Engineer: The target is a bacterial DUF192 domain-containing protein: MNYLSWILITIIIYPSYLIASNPNLLEASYIKACYKKTICFNLEHANTIKKRTKGLMYRRSLKDNHGMIFSWEEKQYISMWMKNTYISLDMIWLNEKFKVICTKEDAIPFDTTPITCSKKANYVIELNAGTIKKHMIKKNKKFKLNVISEQQ

The starting minibinder is: EEEKRKVKVNFSLKINGGEPKTKIVELEVPKKNPKSSEQIIVLLIEQFLKDSNINLDFEDYDIKEAKYDGKALKDGEAIKHFLGEENIVEVVVV

Here is the predicted structure of the unmutated complex.
């Protein structure tokens, strides 16, 4: 009589929580980005090669609390420049959870020298120069991003 | 001190529904602090236009698409691998 060893094969199925990013955010034309709930910016969304390569080039001014958010589908090292850009800008790199990972203040108009962040990011926010200092925007703090239907 | 190198790119440009034109475009790029692929594409277009005596300012066109080896360009760092003459970078502007 052969001993039948009952081997119970336990199939451990780990649920994969696919935490989807906000899919309306990636497709939106305009994004409201808020720092500390009350400091909000109304941003044009550069989510295509066409929009990203033009950026804020040729703009003579930005309204207060206006700017641009650049997005990429995949986290990567993001390089920015001031080619054809008339106004001085502040730049804020965000990771996929909208955490500030790098900042650049007072980027020099027309300077094509790459401006980089040593960490991978998904977004860059560009604002009028002086905005980071004015609102004390700090590394490791988060923005909250929401879709808006149009820029005021 | 910023050291530069010359790179050659097999580059094809289609302007506003016209026939694509292909040539080897040469750029000077930094050896360190590389530009993104989208930045390189902007520079390639400008150098191609200059080499071809075409008077078209960047303000007056938009990049509609960019491809590497027949595939849509998705990642800025990817162009670093196809700088050279082996494969073709194809850009459409309008």
């Amino acid at each position: 009589m052969n001993y039948l060893s009952w081997i119970l094969i336990t199939i451990i199925i780990y649920p994969s929580y696919l935490i989807a990013s906000n899919p309306n955010l990636l497709e939106a034309s305009y994004i409201k980005a808020c720092y500390k709930k009350t400091i909000c910016f109304n941003l044009e969304h550069a989510n295509t090669i066409k929009k990203r390569t033009k950026g804020l080039m040729y703009r003579r001014s930005l309204k207060d609390n206006h700017g641009m958010i650049f997005s990429w589908e995949e986290k990567q090292y993001i390089s920015m420049w001031m080619k054809n850009t008339y106004i001085s800008l502040d730049m804020i790199w965000l990771n996929e959870k909208f955490k500030v990972i790098c900042t650049k203040e007072d980027a020099i108009p027309f300077d094509t020298t790459p401006i980089t962040c040593s960490k991978k990011a998904n977004y860059v926010i560009e604002l009028n120069a002086g905005t980071i200092k004015k609102h004390m925007i700090k590394k490791n703090k988060k923005f909250k991003l929401n879709v808006i239907s149009e820029q005021q | 001190e910023e050291e530069k190198r010359k790179v050659k790119v097999n580059f094809s440009l289609k302007i506003n529904g016209g026939e694509p034109k292909t040539k080897i475009v040469e750029l000077e790029v930094p050896k360190k602090n590389p530009k993104s692929s989208e930045q390189i594409i902007v520079l390639l277009i400008e150098q191609f236009l200059k080499d071809s005596n075409i008077n078209l300012d960047f303000e007056d066109y938009d990049i509609k698409e960019a491809k590497y080896d027949g595939k849509a360009l998705k990642d800025g760092e990817a162009i670093k691998h196809f700088l050279g003459e082996e494969n073709i970078v194809e850009v459409v502007v309008v």

Analyst: All structures and binding outcomes here are computed, not measured.

Engineer: Is changing the binder's valine 42 to methionine, leucine 43 to glutamine, isoleucine 63 to glutamate and glycine 76 to threonine predicted to strengthen or weaken binding?

Analyst: Predicted to weaken it greatly, with no reliable bound arrangement. In the parent sequence, Val42 and Leu43 rest against target Trp81, and Ile63 against target Ile49 and Thr53. Making nonpolar contacts polar may be costly, but no single replacement can be blamed.

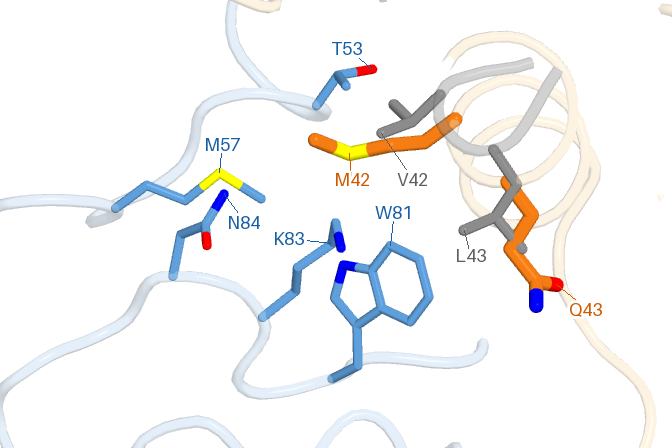
Valine 42 to methionine and leucine 43 to glutamine near target Trp81, with old side chains gray, new ones orange and target residues blue. The close-ups each come from a single predicted structure, whose polar contacts are dashed; the text goes by what most predictions agree on, which may be fewer bonds.

Engineer: Is the variant with asparagine 33 to methionine, glutamine 39 to methionine, phenylalanine 58 to tryptophan and lysine 64 to isoleucine an upgrade or a downgrade?

Analyst: A predicted downgrade. Binder Met39 packs more widely but lacks glutamine's hydrogen bonds to target Ser79. Binder Trp58 keeps similar neighbors, while Glu59 beside it loses its backbone hydrogen bond to target Tyr58. Either loss could contribute.

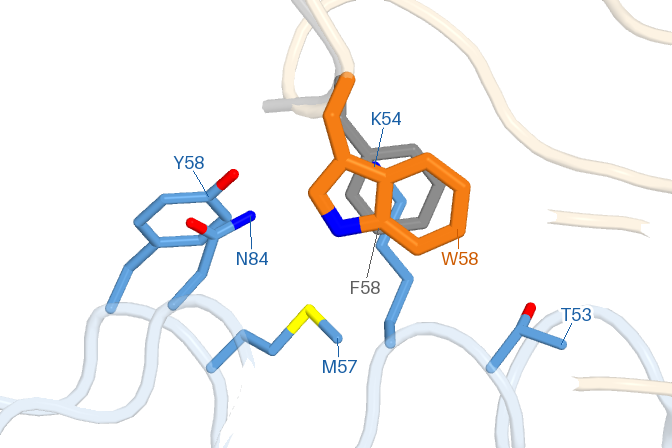
Phenylalanine 58 to tryptophan near target Lys54, Met57 and Tyr58.

Engineer: Can aspartate 62 to asparagine be regarded as beneficial?

Analyst: No, it is predicted to be inconsequential, so aspartate stays. Salt bridges to target Lys50 and Lys54 disappear, but Asn62 and the binder's Glu59 backbone both form hydrogen bonds to Lys54, perhaps compensating.

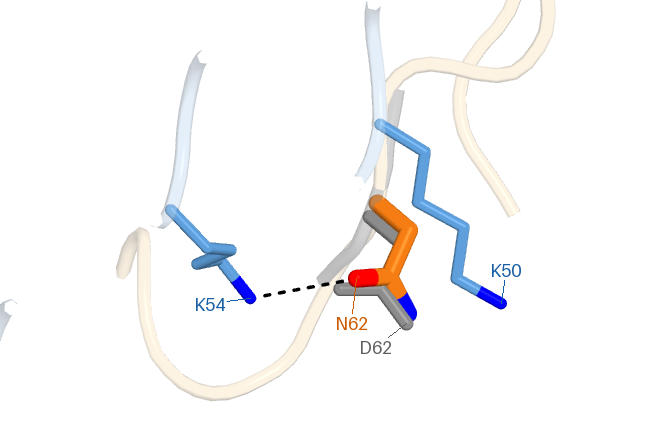
Aspartate 62 to asparagine beside target Lys50 and Lys54.

Engineer: Does glutamate 38 to tryptophan leave the target bound more firmly?

Analyst: No, far less firmly in the prediction. Glu38, in the binder's first helix, pairs with target Arg52 and lies against Ile49. The bulky, neutral tryptophan meets target Thr53 instead, and the binder loses backbone hydrogen bonds to target Lys54 and Tyr58, suggesting wider disruption.

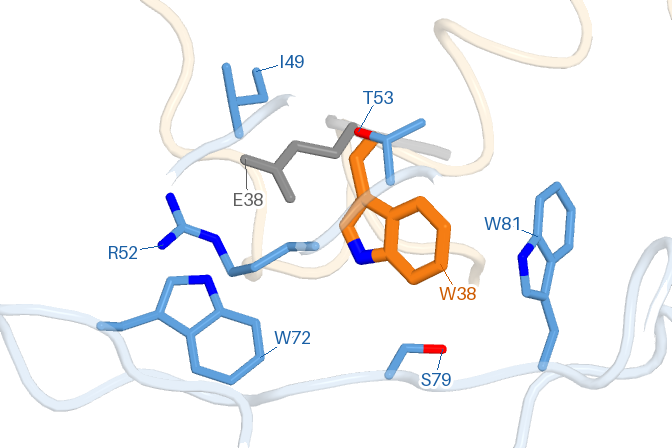
Glutamate 38 to tryptophan near target Ile49, Arg52 and Thr53.

Engineer: Could glutamine 39 to tyrosine give a tighter hold?

Analyst: No, a looser hold is expected. Tyrosine touches target Trp81 and Pro114 but gives up the Ser79 hydrogen bonds without making another. Binder Val42 and Phe58 also leave target Thr53, so the large ring may disturb the fit.

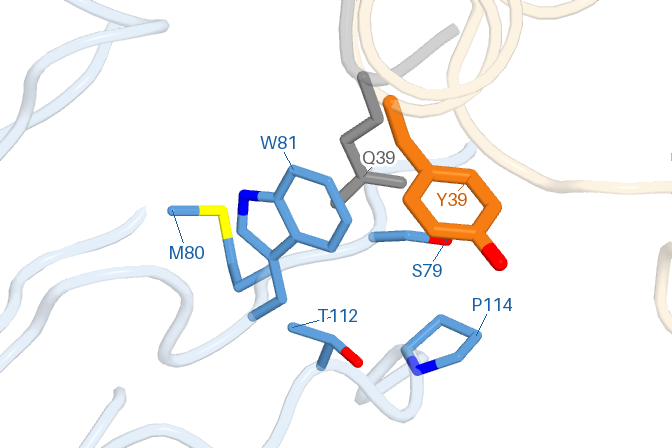
Glutamine 39 to tyrosine near target Ser79, Trp81 and Pro114.

Engineer: Do glutamate 38 to alanine, glutamine 39 to methionine, valine 42 to phenylalanine and phenylalanine 58 to tyrosine together strengthen or weaken binding?

Analyst: They are predicted to weaken it sharply, and the binder cannot be placed reliably. The side chains bonding to target Arg52 and Ser79 are gone, and a ring at binder position 42 may crowd target Trp81. These effects cannot be separated.

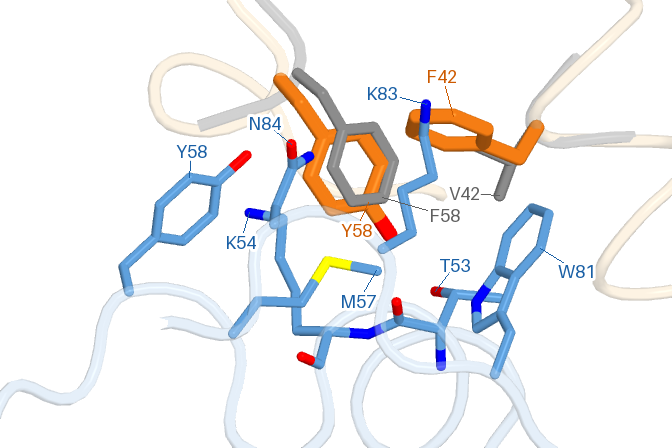
Phenylalanine 58 to tyrosine and valine 42 to phenylalanine, overlaid on the parent's pose near target Tyr58 and Trp81.

Engineer: Is glutamate 38 to arginine an upgrade or a downgrade?

Analyst: A computed downgrade. Arginine lies against target Arg52 and Thr53 and hydrogen-bonds to the Ser79 backbone. However, like charges now sit where a salt bridge was, which probably outweighs the new contacts.

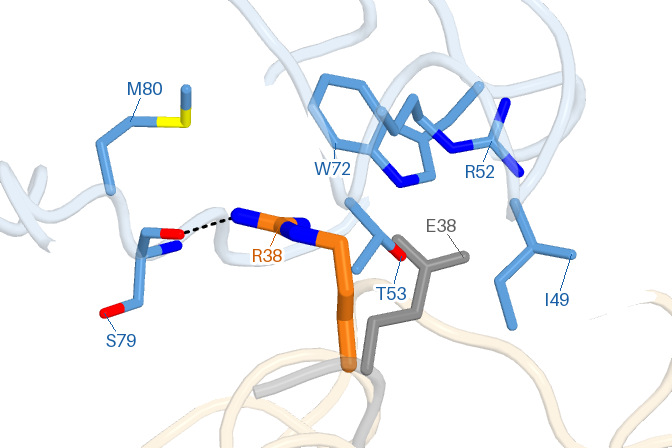
Glutamate 38 to arginine near target Arg52, Thr53 and Ser79.

Engineer: Is it beneficial to combine glutamate 46 to tyrosine, phenylalanine 58 to tyrosine, glutamate 59 to valine and tyrosine 61 to phenylalanine?

Analyst: No, it is predicted to be highly detrimental. The variant removes the charge pairing with target Lys83 and alters the loop that meets target Lys54 and Tyr58. Without a trustworthy complex, the cause stays uncertain.

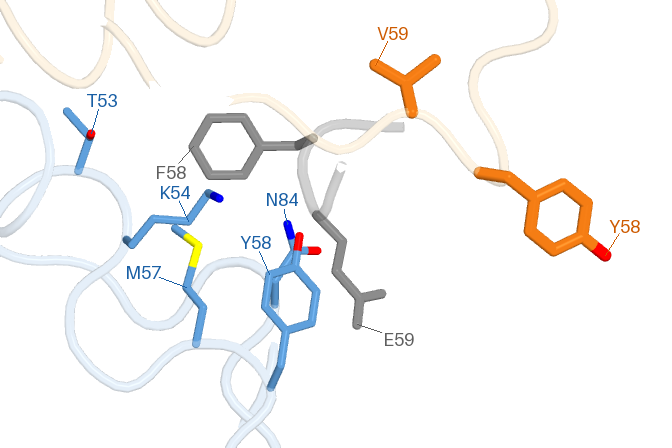
Phenylalanine 58 to tyrosine and glutamate 59 to valine, overlaid on the parent's pose near target Lys54 and Tyr58.

Engineer: Does glutamate 38 to valine hold the target more firmly than the parent sequence does?

Analyst: No, much less firmly, as modelled. Valine touches target Thr53 but neither Ile49 nor Arg52. Since small, bulky and positive replacements all fall short, glutamate's reach and negative charge seem to matter.

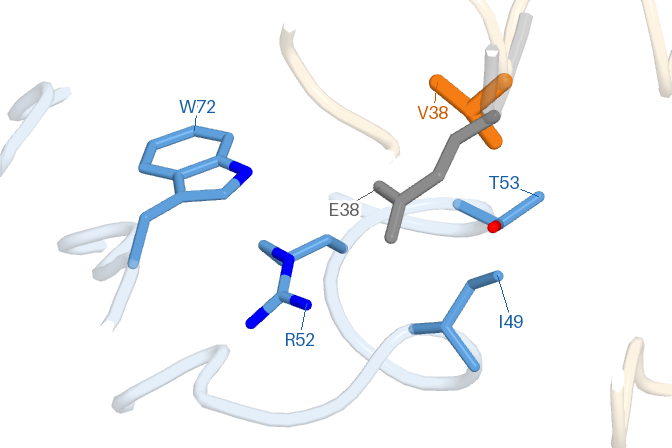
Glutamate 38 to valine near target Ile49, Arg52 and Thr53.

Engineer: Could glutamate 38 to alanine, isoleucine 79 to leucine, glutamate 85 to threonine and valine 89 to isoleucine tighten the hold?

Analyst: No, the predicted hold is looser. Alanine only grazes target Thr53, and the other positions make no lasting target contact before or after. The missing bridge to target Arg52 is the likeliest cause, though it is not isolated here.

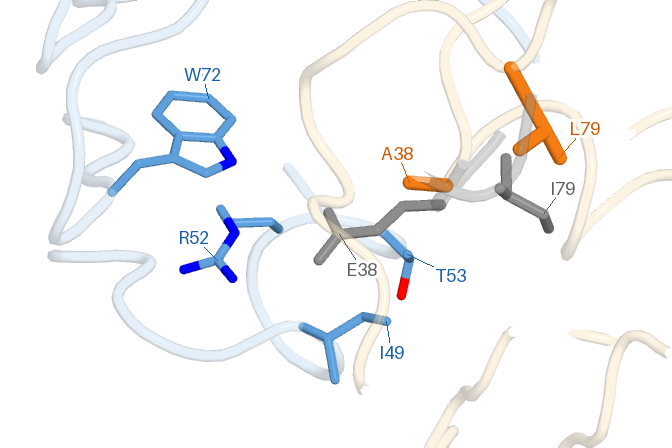
Glutamate 38 to alanine and isoleucine 79 to leucine, with target Arg52 and Trp72.

Engineer: Does lysine 64 to glutamate strengthen or weaken binding?

Analyst: It is predicted to strengthen it, and this variant becomes the parent sequence. Lys64, on the binder's third strand, only brushes target Ile49. Glutamate forms a salt bridge with target Lys50, taking over from binder Asp62. A negative charge plausibly suits this lysine-bearing helix better than another positive one.

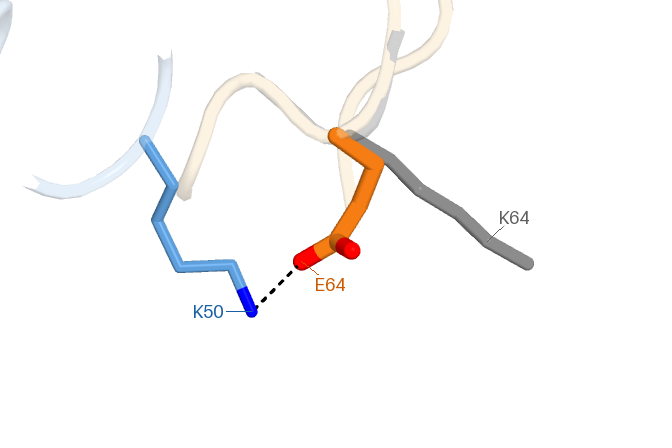
Lysine 64 to glutamate beside target Lys50.

Engineer: Is glutamine 39 to histidine an upgrade or a downgrade?

Analyst: Neither; a predicted sideways move, so the parent sequence stands. Histidine trades hydrogen bonds with target Ser79 for one with Trp81, and packs against Met80 and Trp81. One polar attachment apparently substitutes for the other.

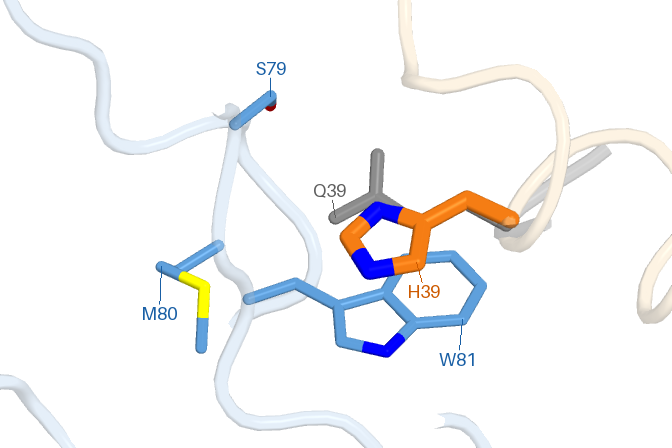
Glutamine 39 to histidine near target Ser79, Met80 and Trp81.

Engineer: Can glutamate 38 to threonine, glutamine 39 to methionine, valine 42 to asparagine and glutamate 59 to phenylalanine be considered beneficial?

Analyst: No, they are computed to be very detrimental, and no dependable complex emerges. Losing the partners of target Arg52 and Ser79 while putting a polar group against Trp81 may undermine the binder helix's attachment.

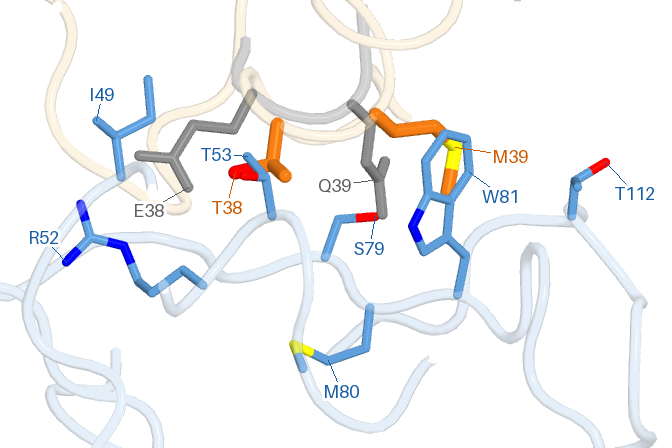
Glutamine 39 to methionine and glutamate 38 to threonine, overlaid on the parent's pose near target Arg52 and Ser79.

Engineer: Do asparagine 33 to phenylalanine, lysine 35 to serine, leucine 43 to valine and isoleucine 63 to serine leave the target bound more firmly?

Analyst: No, far less firmly by prediction, with the binder's placement unresolved. In the parent sequence, Lys35 and Leu43 cover target Trp81, and Ile63 meets target Ile49 and Thr53. Shortening all three may remove too much packing.

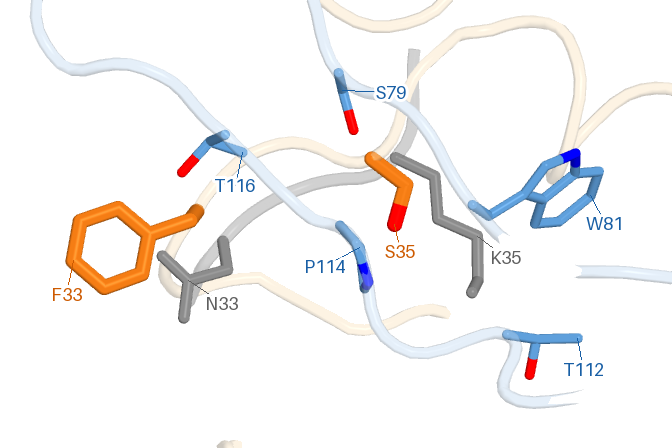
Lysine 35 to serine and asparagine 33 to phenylalanine, overlaid on the parent's pose near target Trp81 and Pro114.

Engineer: Could serine 36 to asparagine give a tighter hold?

Analyst: No, the expected hold stays similar, and serine remains. This loop serine hardly reaches target Ser79, whereas asparagine hydrogen-bonds to its backbone. The bond may merely repay the cost of shedding water.

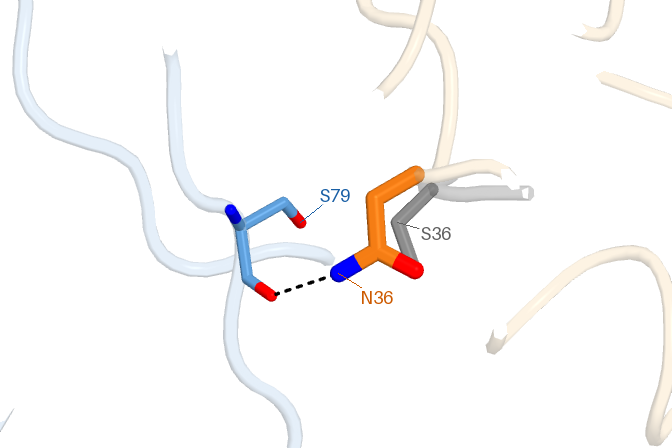
Serine 36 to asparagine beside target Ser79.

Engineer: Do proline 34 to lysine, glutamine 39 to histidine, glutamate 59 to lysine and aspartate 75 to serine strengthen or weaken binding?

Analyst: They are predicted to strengthen it, and all enter the parent sequence. Proline only skims the target and has no backbone NH. Lys34 makes a backbone hydrogen bond to target Ser79 and packs against Pro114 and Thr116, although binder Lys35 loses its bond to target Thr112. His39 again bonds to target Trp81, Lys59 preserves the contacts with target Tyr58, and Ser75 stays peripheral. Lys34 is a plausible contributor, but the credit belongs to the combination.

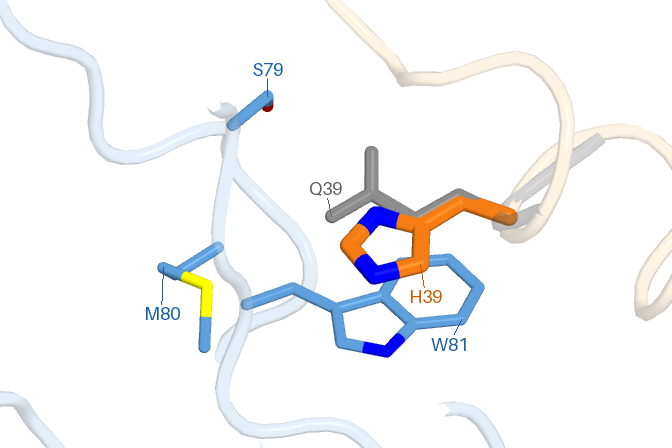
Glutamine 39 to histidine beside target Ser79, Met80 and Trp81.

Engineer: Is isoleucine 63 to valine an upgrade or a downgrade?

Analyst: Neither; it is modelled as a sideways move, so isoleucine stays. Valine loses target Thr53 but keeps Ile49 and adds a backbone-to-backbone hydrogen bond with Lys50. A slightly smaller branched, nonpolar side chain seems sufficient.

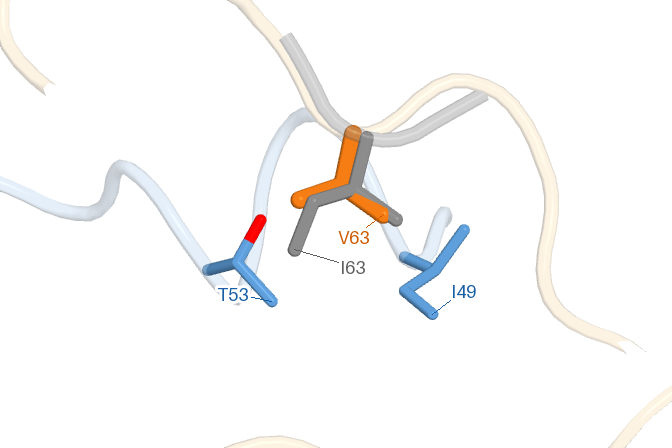
Isoleucine 63 to valine near target Ile49 and Thr53.

Engineer: Can aspartate 62 to glutamate be regarded as beneficial?

Analyst: No, it is predicted to be inconsequential and is not kept. The longer side chain moves its salt bridge from target Lys54 to Lys50, apparently an even exchange.

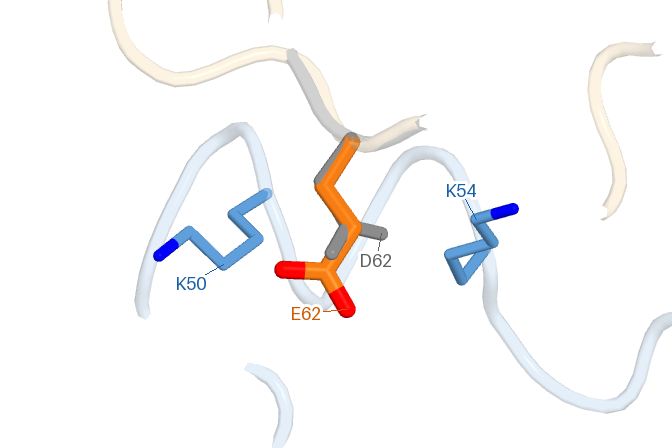
Aspartate 62 to glutamate beside target Lys50 and Lys54.

Engineer: Which design is best overall?

Analyst: The one combining lysine 64 to glutamate with proline 34 to lysine, glutamine 39 to histidine, glutamate 59 to lysine and aspartate 75 to serine. It has a confidently modelled interface and is predicted to bind far better than the start: EEEKRKVKVNFSLKINGGEPKTKIVELEVPKKNKKSSEHIIVLLIEQFLKDSNINLDFKDYDIEEAKYDGKALKSGEAIKHFLGEENIVEVVVV

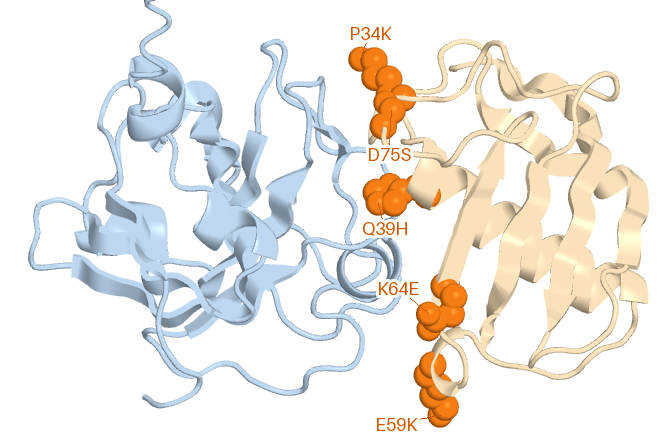
The final complex, with the target pale blue, the binder pale orange and side chains that differ from the start as orange spheres.

Engineer: What does this target want from a binder?

Analyst: The predictions favor acidic side chains facing its positive charges: above all Glu38 against target Arg52, and also Glu64 against target Lys50. Binder Glu46 pairs with target Lys83 but is never changed alone, while position 62 accepts aspartate, glutamate or asparagine.

They also favor keeping nonpolar packing, though that evidence comes mostly from combined replacements: Val42 and Leu43 on target Trp81, Phe58 on target Thr53 and Met57, and isoleucine or valine at 63 on target Ile49. Binder position 39 suits a medium-sized hydrogen-bonding residue, glutamine or histidine, and lysine at 34 may help by reaching target Pro114 and Thr116.

They argue against replacing binder Glu38, putting tyrosine at 39, or shrinking several packing residues or making them polar at once.